Shaping a nanobody to fit a phosphotransferase surface

How can a few loops grip a surface that mixes oily side chains, exposed backbone and charges of both signs? Covering the oily parts releases water, but any polar group covered along with them needs a new partner. This is the problem posed by a patch of helices and loops on phosphoenolpyruvate--glycerone phosphotransferase from Oscillospiraceae.

The target sequence, possibly a single domain, is: MELTKENAQSFLLYLCEEMPKQEKRFCELDSVVGDGDHGVTITRGFTAAKEAVSSCNGTPEDLFAEMGDAMMAAMGGAIGPIYGTLFRAFSQAVSGKSRLSTEGLGDMFQQGLEEIKMVANVKEGQKTLVDALSPASAALRESAEKGFSPAEAMRQAACAAEEGAQATANMIARKGRARFLGEKSLGHQDAGATSLAELVRLMAEFLENQEGISI

The starting nanobody is: QVQLVESGGSLVQPGGSLRLSCAASGRNFRVFDMGWFRQAPGKEREFVAAISRSGGSTNYADSAKGRFTLSRDNTKNTVYLQMNSLKPDDTAVYYCAADVGLFDEDYREIDEYWGQGTQVTVSS

In silico complex, binder last:
């Protein structure tokens, strides 16, 4: 993936345009194990990010940082700092680079995963977005070892993230508001894991369109 | 890793004032909401006050409203609890906490980063 200002901006704006289209789906998932507002919070965050990214005249590093900062400011609860941390970690990972290789994407996702695990003090198996992000990161690293293109690798990550999100239905929540439900959280996908998986799917779509790949 | 270190606890007379500090080490202080909790002997730990990561939103337990003021300085990685009009019922160990979600009285668990506490004693 080329890291020009224009291409990085187009990438981030694509995510900002597409994520709010899933608002109803995310709210429906969140109404079972949460307070039903995850989709509204996602829309608020990506709408604020769209404005920040559109008006940013900086480098690709600046674009990722502005997105993370805008999301953190606009999104309430834990999801704001988590997405802010994710895109800030991505900003650091793209710093000084003219392109992202498949290995670079793997490093970027691993850095984001490690930062989120630290700030939210979470680990895999606790019914959080980490349960989608961790498989996505592993799939990118494996794809780099196999010599996959960025688009092919991101598609593998999107599949892994979706499987991880689905697997949260078999977990008892250990973090956030949902942990007070106990066994009542079983049978229902974590809304944060589901929205993270959708984000990765959109990243794969963008890269596939750039590489002229149709799935 | 985030470490939290409370200071400023002491013995004070009823009606007196104290200022507690919580210094945070480690990275990402600015992403955390910060809270103060307290535990009196023989009681459960209870919420006192919380401040959002930006400093623009504060929440106080009913027992603290009007008497306690919470502030933060992100350049010093420090949170301050100004306690005025202290009463014997305020006697407790005061704990600083950090989390990515805003604390309140309905938040039953404090997720992960706690200080070791500082003793506040209000007696004549």
């Amino acid at each position: 993936m080329e890291l020009t200002k224009e291409n990085a901006q187009s990438f981030l704006l694509y995510l900002c345009e597409e994520m709010p289209k899933q608002e109803k789906r995310f709210c429906e998932l969140d109404s079972v194990v949460g307070d039903g507002d995850h989709g509204v919070t996602i829309t608020r965050g990506f709408t604020a990010a769209k404005e920040a990214v559109s008006s940013c005249n900086g480098t690709p590093e600046d674009l990722f940082a502005e997105m993370g900062d805008a999301m953190m400011a606009a999104m309430g609860g834990a999801i704001g700092p988590i997405y802010g941390t994710l895109f800030r970690a991505f900003s650091q990972a793209v710093s000084g680079k003219s392109r992202l290789s498949t290995e670079g994407l793997g490093d970027m996702f691993q850095q984001g995963l490690e930062e989120i695990k630290m700030v939210a003090n979470v680990k895999e198996g606790q019914k959080t977005l980490v349960d989608a992000l961790s498989p996505a990161s592993a799939a990118l690293r494996e794809s780099a070892e196999k010599g996959f293109s960025p688009a092919e690798a991101m598609r593998q990550a999107a599949c892994a993230a979706e499987e991880g999100a689905q697997a949260t239905a078999n977990m008892i929540a250990r973090k956030g508001r949902a942990r007070f439900l106990g066994e009542k959280s079983l049978g229902h996908q974590d809304a944060g894991a589901t929205s993270l998986a959708e984000l990765v799917r959109l990243m794969a779509e963008f890269l596939e369109n750039q590489e002229g790949i149709s799935i | 890793q985030v470490q939290l270190v409370e200071s400023g606890g002491s013995l004070v007379q009823p009606g007196g004032s104290l200022r507690l500090s919580c210094a945070a080490s480690g990275r990402n202080f600015r992403v955390f909401d910060m809270g103060w909790f307290r535990q009196a002997p023989g009681k459960e730990r209870e919420f006192v006050a919380a401040i959002s990561r930006s400093g623009g939103s504060t929440n106080y337990a009913d027992s603290a409203k009007g008497r306690f003021t919470l502030s933060r300085d992100n350049t010093k990685n420090t949170v301050y609890l100004q306690m005025n009009s202290l009463k014997p019922d305020d006697t407790a160990v005061y704990y600083c906490a950090a989390d990515v979600g805003l604390f309140d009285e309905d938040y039953r668990e404090i997720d992960e980063y706690w200080g070791q506490g500082t003793q506040v004693t209000v007696s004549s």

Residues are numbered sequentially along each chain, not by an antibody scheme. All structures and binding changes here are computational predictions, not observations. Each variant is built from, and compared with, the best design so far, called the incumbent. The mutations fall in the binding loops, CDR1, CDR2 and CDR3.

What happens with N28R and E112F? The binder's N28, in CDR1, rests against target V119, while E112, in CDR3, grazes target N121 and K175. Predicted affinity decreases sharply, and the starting design stays. The variant has no reliable bound position, so its contacts cannot reveal which mutation is responsible.

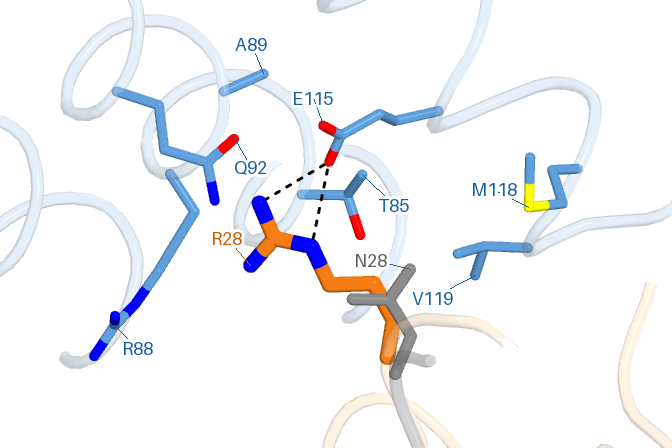
Binder mutation N28R is shown near target E115, M118 and V119, with the old side chain gray, the new one orange and target residues blue. These views use one predicted model apiece and draw its polar contacts as dashes; the discussion ignores those that don't recur across predictions.

How do R27Y and G101Q fare? In CDR1, R27 forms a salt bridge with target E115, and in CDR3, G101 just reaches target A78. The pair is predicted to be harmful and is dropped. The binding arrangement becomes uncertain, though one plausible cost is that neutral tyrosine cannot replace a salt bridge.

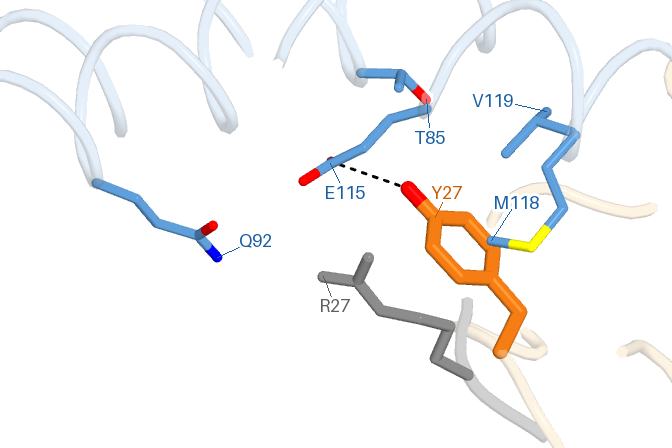
Binder mutation R27Y is shown with target Q92, E115 and M118.

What follows from F32P with Y113R? F32 in CDR1 touches target V119, while Y113 in CDR3 hydrogen-bonds to the backbone of target M118 and leans on N121. Predicted affinity decreases greatly, and neither mutation is kept. No dependable complex emerges. Losing both aromatic rings may weaken the fit, and proline could also distort CDR1.

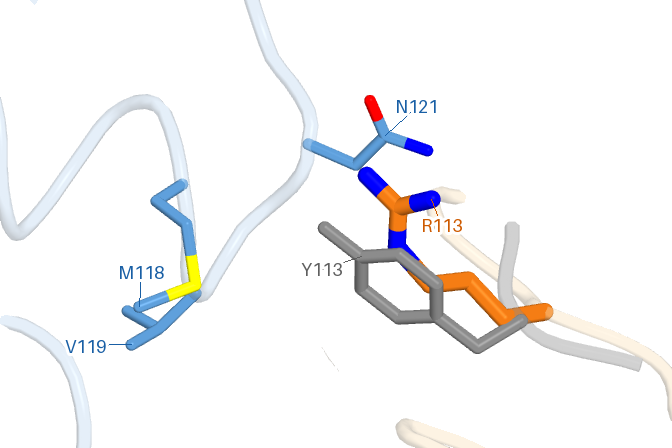
Binder mutation Y113R is overlaid on the incumbent's pose beside target M118, V119 and N121.

What about R30S, V31F and E112D together? In CDR1, R30 pairs with target D69 but lies near the like-charged R88, and V31 sits against target M72 and V119. Binder E112 makes only glancing contact. Predicted affinity decreases, so the incumbent stands. The variant cannot be placed with confidence, and the effect of the larger ring cannot be separated from that of removing the salt bridge.

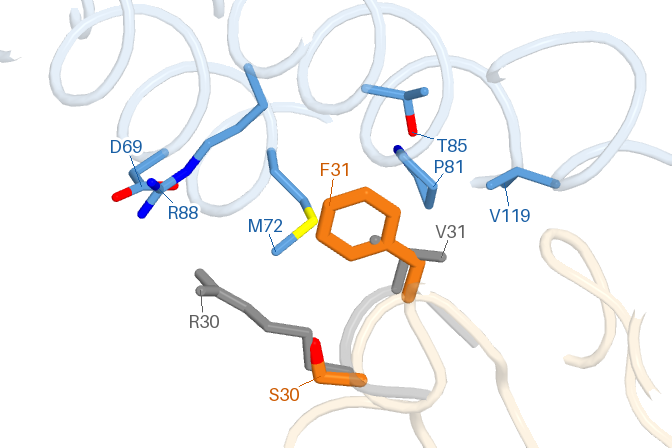
Binder mutations V31F and R30S appear with target D69, M72, R88 and V119.

How does the site respond to V31A and E112N? These trim the valine touching target M72 and V119 and neutralize the glutamate near target K175. The combination is predicted to be very harmful and is discarded. There is no trustworthy pose to inspect, but alanine may cover too little of the hydrophobic surface.

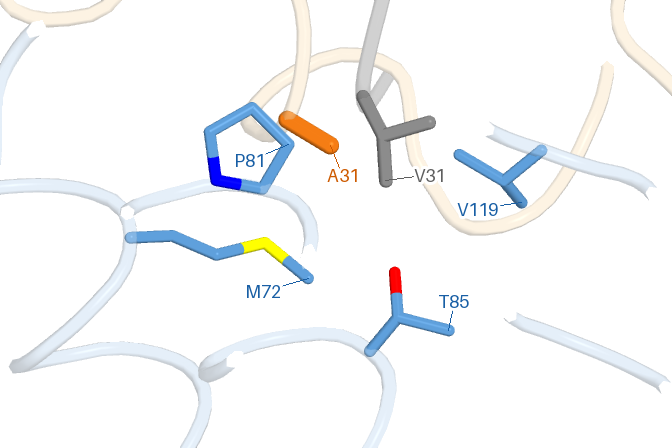
Binder mutation V31A is drawn with target M72, P81, T85 and V119.

What do D111E and Y113N do to CDR3? Binder D111 forms a salt bridge with target R179, and Y113 engages target M118 and N121. Predicted affinity decreases steeply, leaving the incumbent in place. The bound geometry is unresolved. Although the negative charge survives, its reach changes, and asparagine may be too short to stand in for tyrosine.

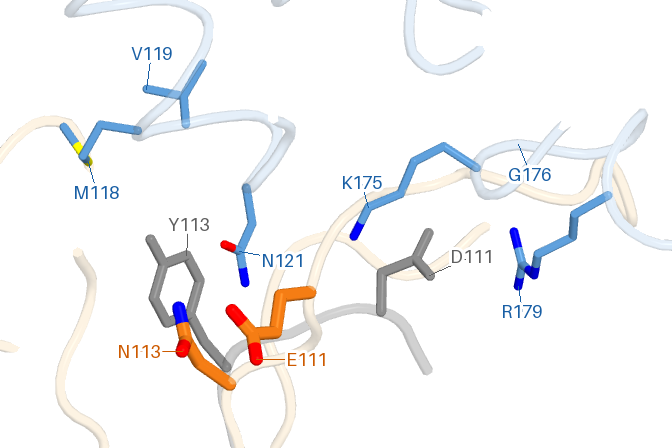
Binder mutations Y113N and D111E are overlaid on the incumbent's pose near target M118, N121 and R179.

What if CDR3 takes on G101R and Y107W? The old glycine skims target A78, and the old tyrosine skims target R179. The pair is predicted to be harmless but brings no clear gain, so it is not adopted. Binder R101 lies against target A78, close to the positive K175. Binder W107 finds no lasting contact, and Y113 loses its contact with target N121. Added packing may be offset by that loss and by charge repulsion.

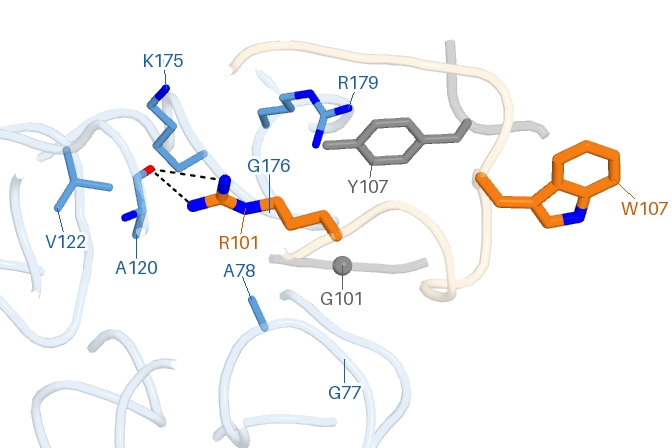
Binder mutations G101R and Y107W are shown with target A78, K175 and R179.

How does rearranging charges with R27K, D111G and E112R play out? Binder R27 and D111 pair with target E115 and R179, respectively, and E112 brushes target N121 and K175. Predicted affinity decreases markedly, and the variant is set aside. Without a settled pose the cause is unclear, but making CDR3 more positive may suit the target's nearby lysine and arginine poorly.

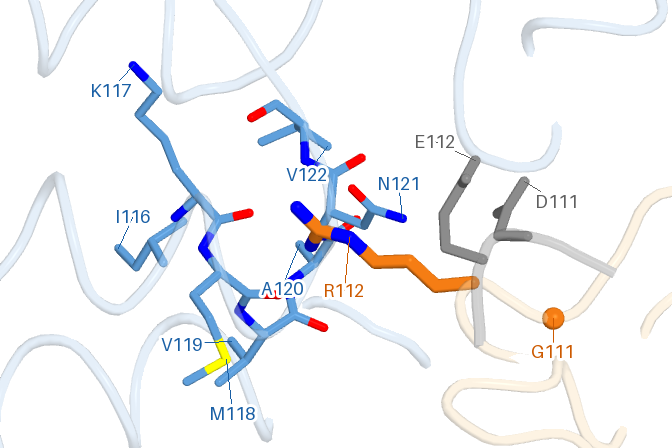
Binder mutations E112R and D111G are overlaid on the incumbent's pose near target M118, V119, A120 and N121.

What comes of N28E, R53K and E112G? Binder N28 touches target V119, and E112 is at the fringe of the site. R53, in CDR2, hydrogen-bonds to the backbone of target M72 and M75 and lies against M72 and P81. The trio is predicted to be strongly harmful and is rejected. No convincing complex forms in the model. Lysine keeps arginine's charge but lacks its flat, branched hydrogen-bonding group, which may be part of the cost.

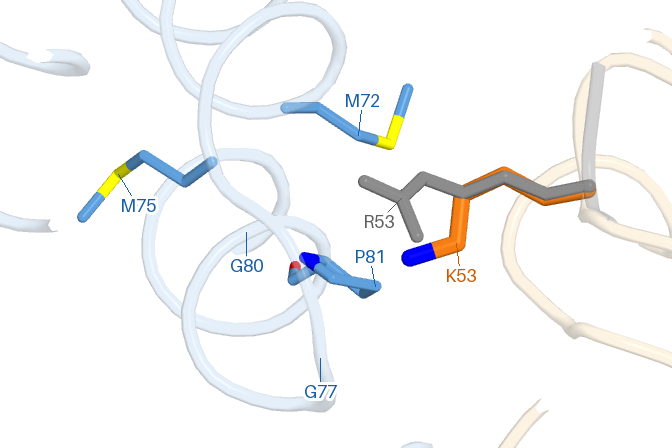
Binder mutation R53K is overlaid on the incumbent's pose with target M72, M75 and P81.

What does N28F do alone? It replaces the small polar side chain resting on target V119. Predicted affinity increases greatly, and this variant becomes the incumbent. Binder F28 spreads across target E115, M118 and V119. The ring probably shields methionine, valine and the carbon stem of glutamate from water without burying a polar group of its own. With only one mutation, the credit is unambiguous.

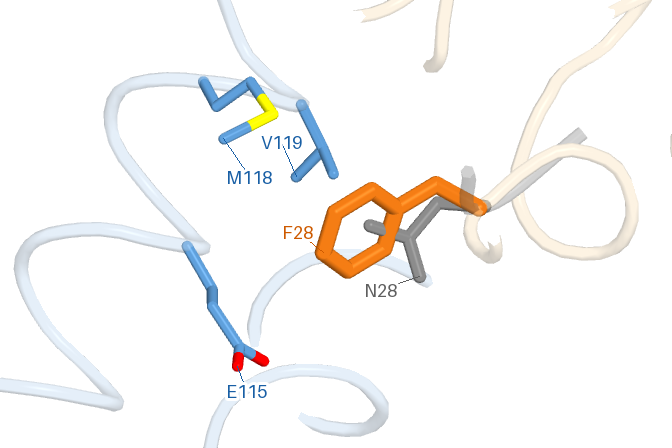
Binder mutation N28F appears beside target E115, M118 and V119.

With F28 in place, what is the effect of R27Q, V31L and Y107N? Binder R27 pairs with target E115, V31 touches target M72 and V119, and Y107 has no persistent partner. Predicted affinity decreases sharply, and none is retained. The binder's placement is unreliable, so the lost salt bridge and leucine's different shape are only suspects.

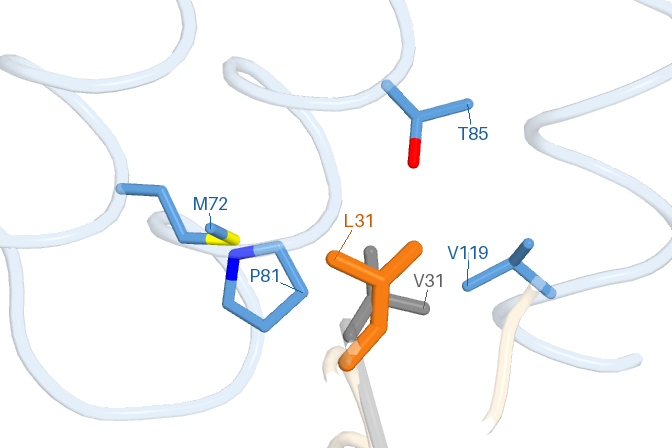
Binder mutation V31L is shown among target M72, P81, T85 and V119.

Where do R27N, R53E and D104L lead? Binder R27 pairs with target E115, and R53 bonds to the target backbone at M72 and M75. D104, in CDR3, touches target G77 and hydrogen-bonds to the backbone of A78. The set is predicted to be severely harmful, so the incumbent remains. No pose is well supported, perhaps because polar contacts in all three loops are disturbed at once.

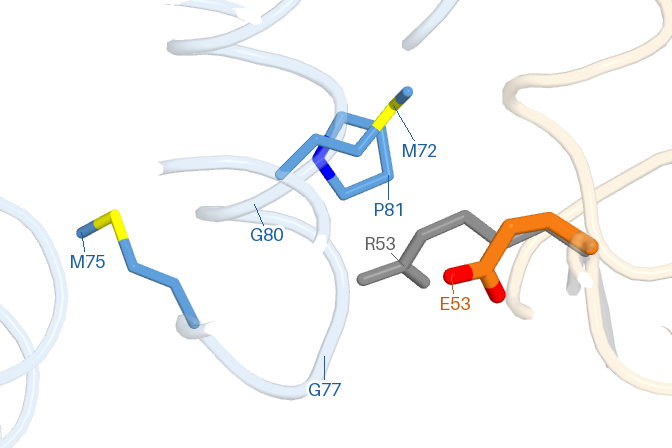
Binder mutation R53E is overlaid on the incumbent's pose near target M72, M75, G77 and P81.

How do G101W, D104E and E112A change things? Binder G101 hardly reaches target A78, D104 contacts target G77 and A78, and E112 lightly brushes target V119, A120, N121 and K175. Predicted affinity increases, and all three mutations join the incumbent. W101 nestles among target A78, I82, A120, V122, K175 and G176 and hydrogen-bonds to the backbone of A120. Binder E104 keeps the bond to target A78 but not the G77 contact, while A112 only grazes target N121. Tryptophan seems the likeliest contributor, filling space without the charge that arginine brings here, but no variant isolates it.

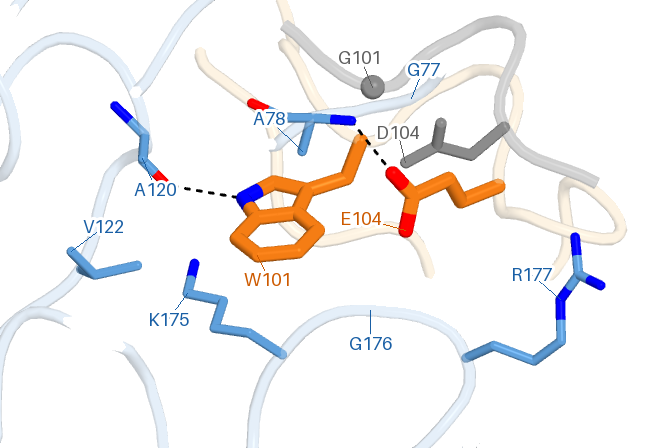
Binder mutations G101W and D104E are drawn with target A78, A120, V122 and K175.

What happens when V31Y and R53Y arrive together? Binder V31 touches target M72 and V119. R53 now bonds to the target backbone at M72, M75 and G77 while resting on M72 and P81. The pair is predicted to be helpful and is carried forward. Y31 keeps valine's contacts and adds target P81, G84 and T85. Y53 hydrogen-bonds to the backbone of target M72 and G76 and lies against both, as well as P81. Elsewhere, binder R30 regains its salt bridge with target D69, and E104 gains a backbone-to-backbone bond with target R177.

Tyrosine may suit this region by offering a broad face along with a hydrogen-bonding tip. The credit cannot be divided, however, and the earlier substitutions at both positions come with other mutations, so they give no clean comparison.

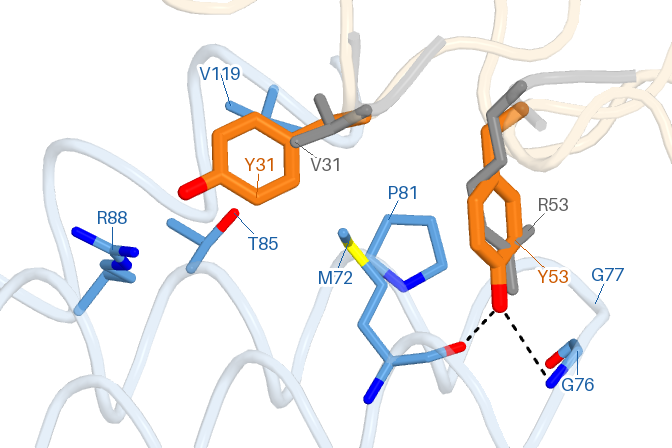
Binder mutations R53Y and V31Y appear with target M72, G76, P81, T85 and V119.

What does shortening a side chain with E104D do? Binder E104 hydrogen-bonds to the backbone of target A78 and, through its own backbone, to that of R177. Predicted affinity is essentially unchanged, and the incumbent keeps E104. D104 holds only the A78 bond, but its neighbors adjust. Binder E105 bonds to the backbone of target G176, D106 trades contact with target F180 for a salt bridge with target R177, and binder R108 settles against F180. These exchanges may roughly cancel.

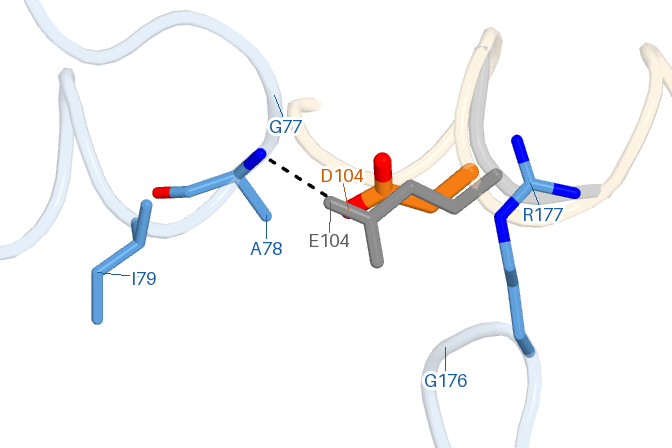
Binder mutation E104D is shown with target G77, A78, G176 and R177.

The best design overall carries N28F, V31Y, R53Y, G101W, D104E and E112A. Its predicted affinity is far above that of the start, and its interface is modelled with confidence.

Its sequence is: QVQLVESGGSLVQPGGSLRLSCAASGRFFRYFDMGWFRQAPGKEREFVAAISYSGGSTNYADSAKGRFTLSRDNTKNTVYLQMNSLKPDDTAVYYCAADVWLFEEDYREIDAYWGQGTQVTVSS

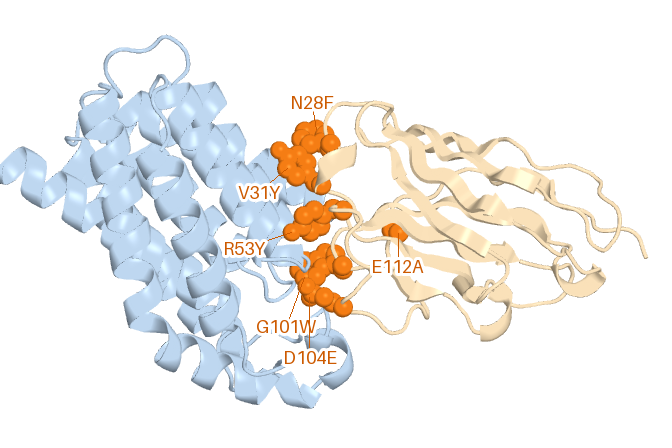
The whole final complex shows the target in pale blue and the binder in pale orange, with side chains that differ from the start as orange spheres.

The predictions favor a binder that covers this site with aromatic rings while bonding to exposed backbone. The firmest evidence is for phenylalanine at binder position 28, over target M118 and V119. Tyrosines at 31 and 53 around target M72 and P81, and tryptophan at 101 between target A78 and A120, are supported as parts of combinations. Binder F32, V100 and Y113 complete the packing, and either acidic residue serves at 104.

Around that core, the model favors matched charges: binder R27 and R30 face target E115 and D69, while binder E105 and D111 end up facing target R179 and K175. Variants that replace R27, shrink position 31, put lysine or glutamate at 53, or give up Y113 are all predicted to bind less well. Each carries other mutations too, so these are changes to approach with caution rather than individually established costs.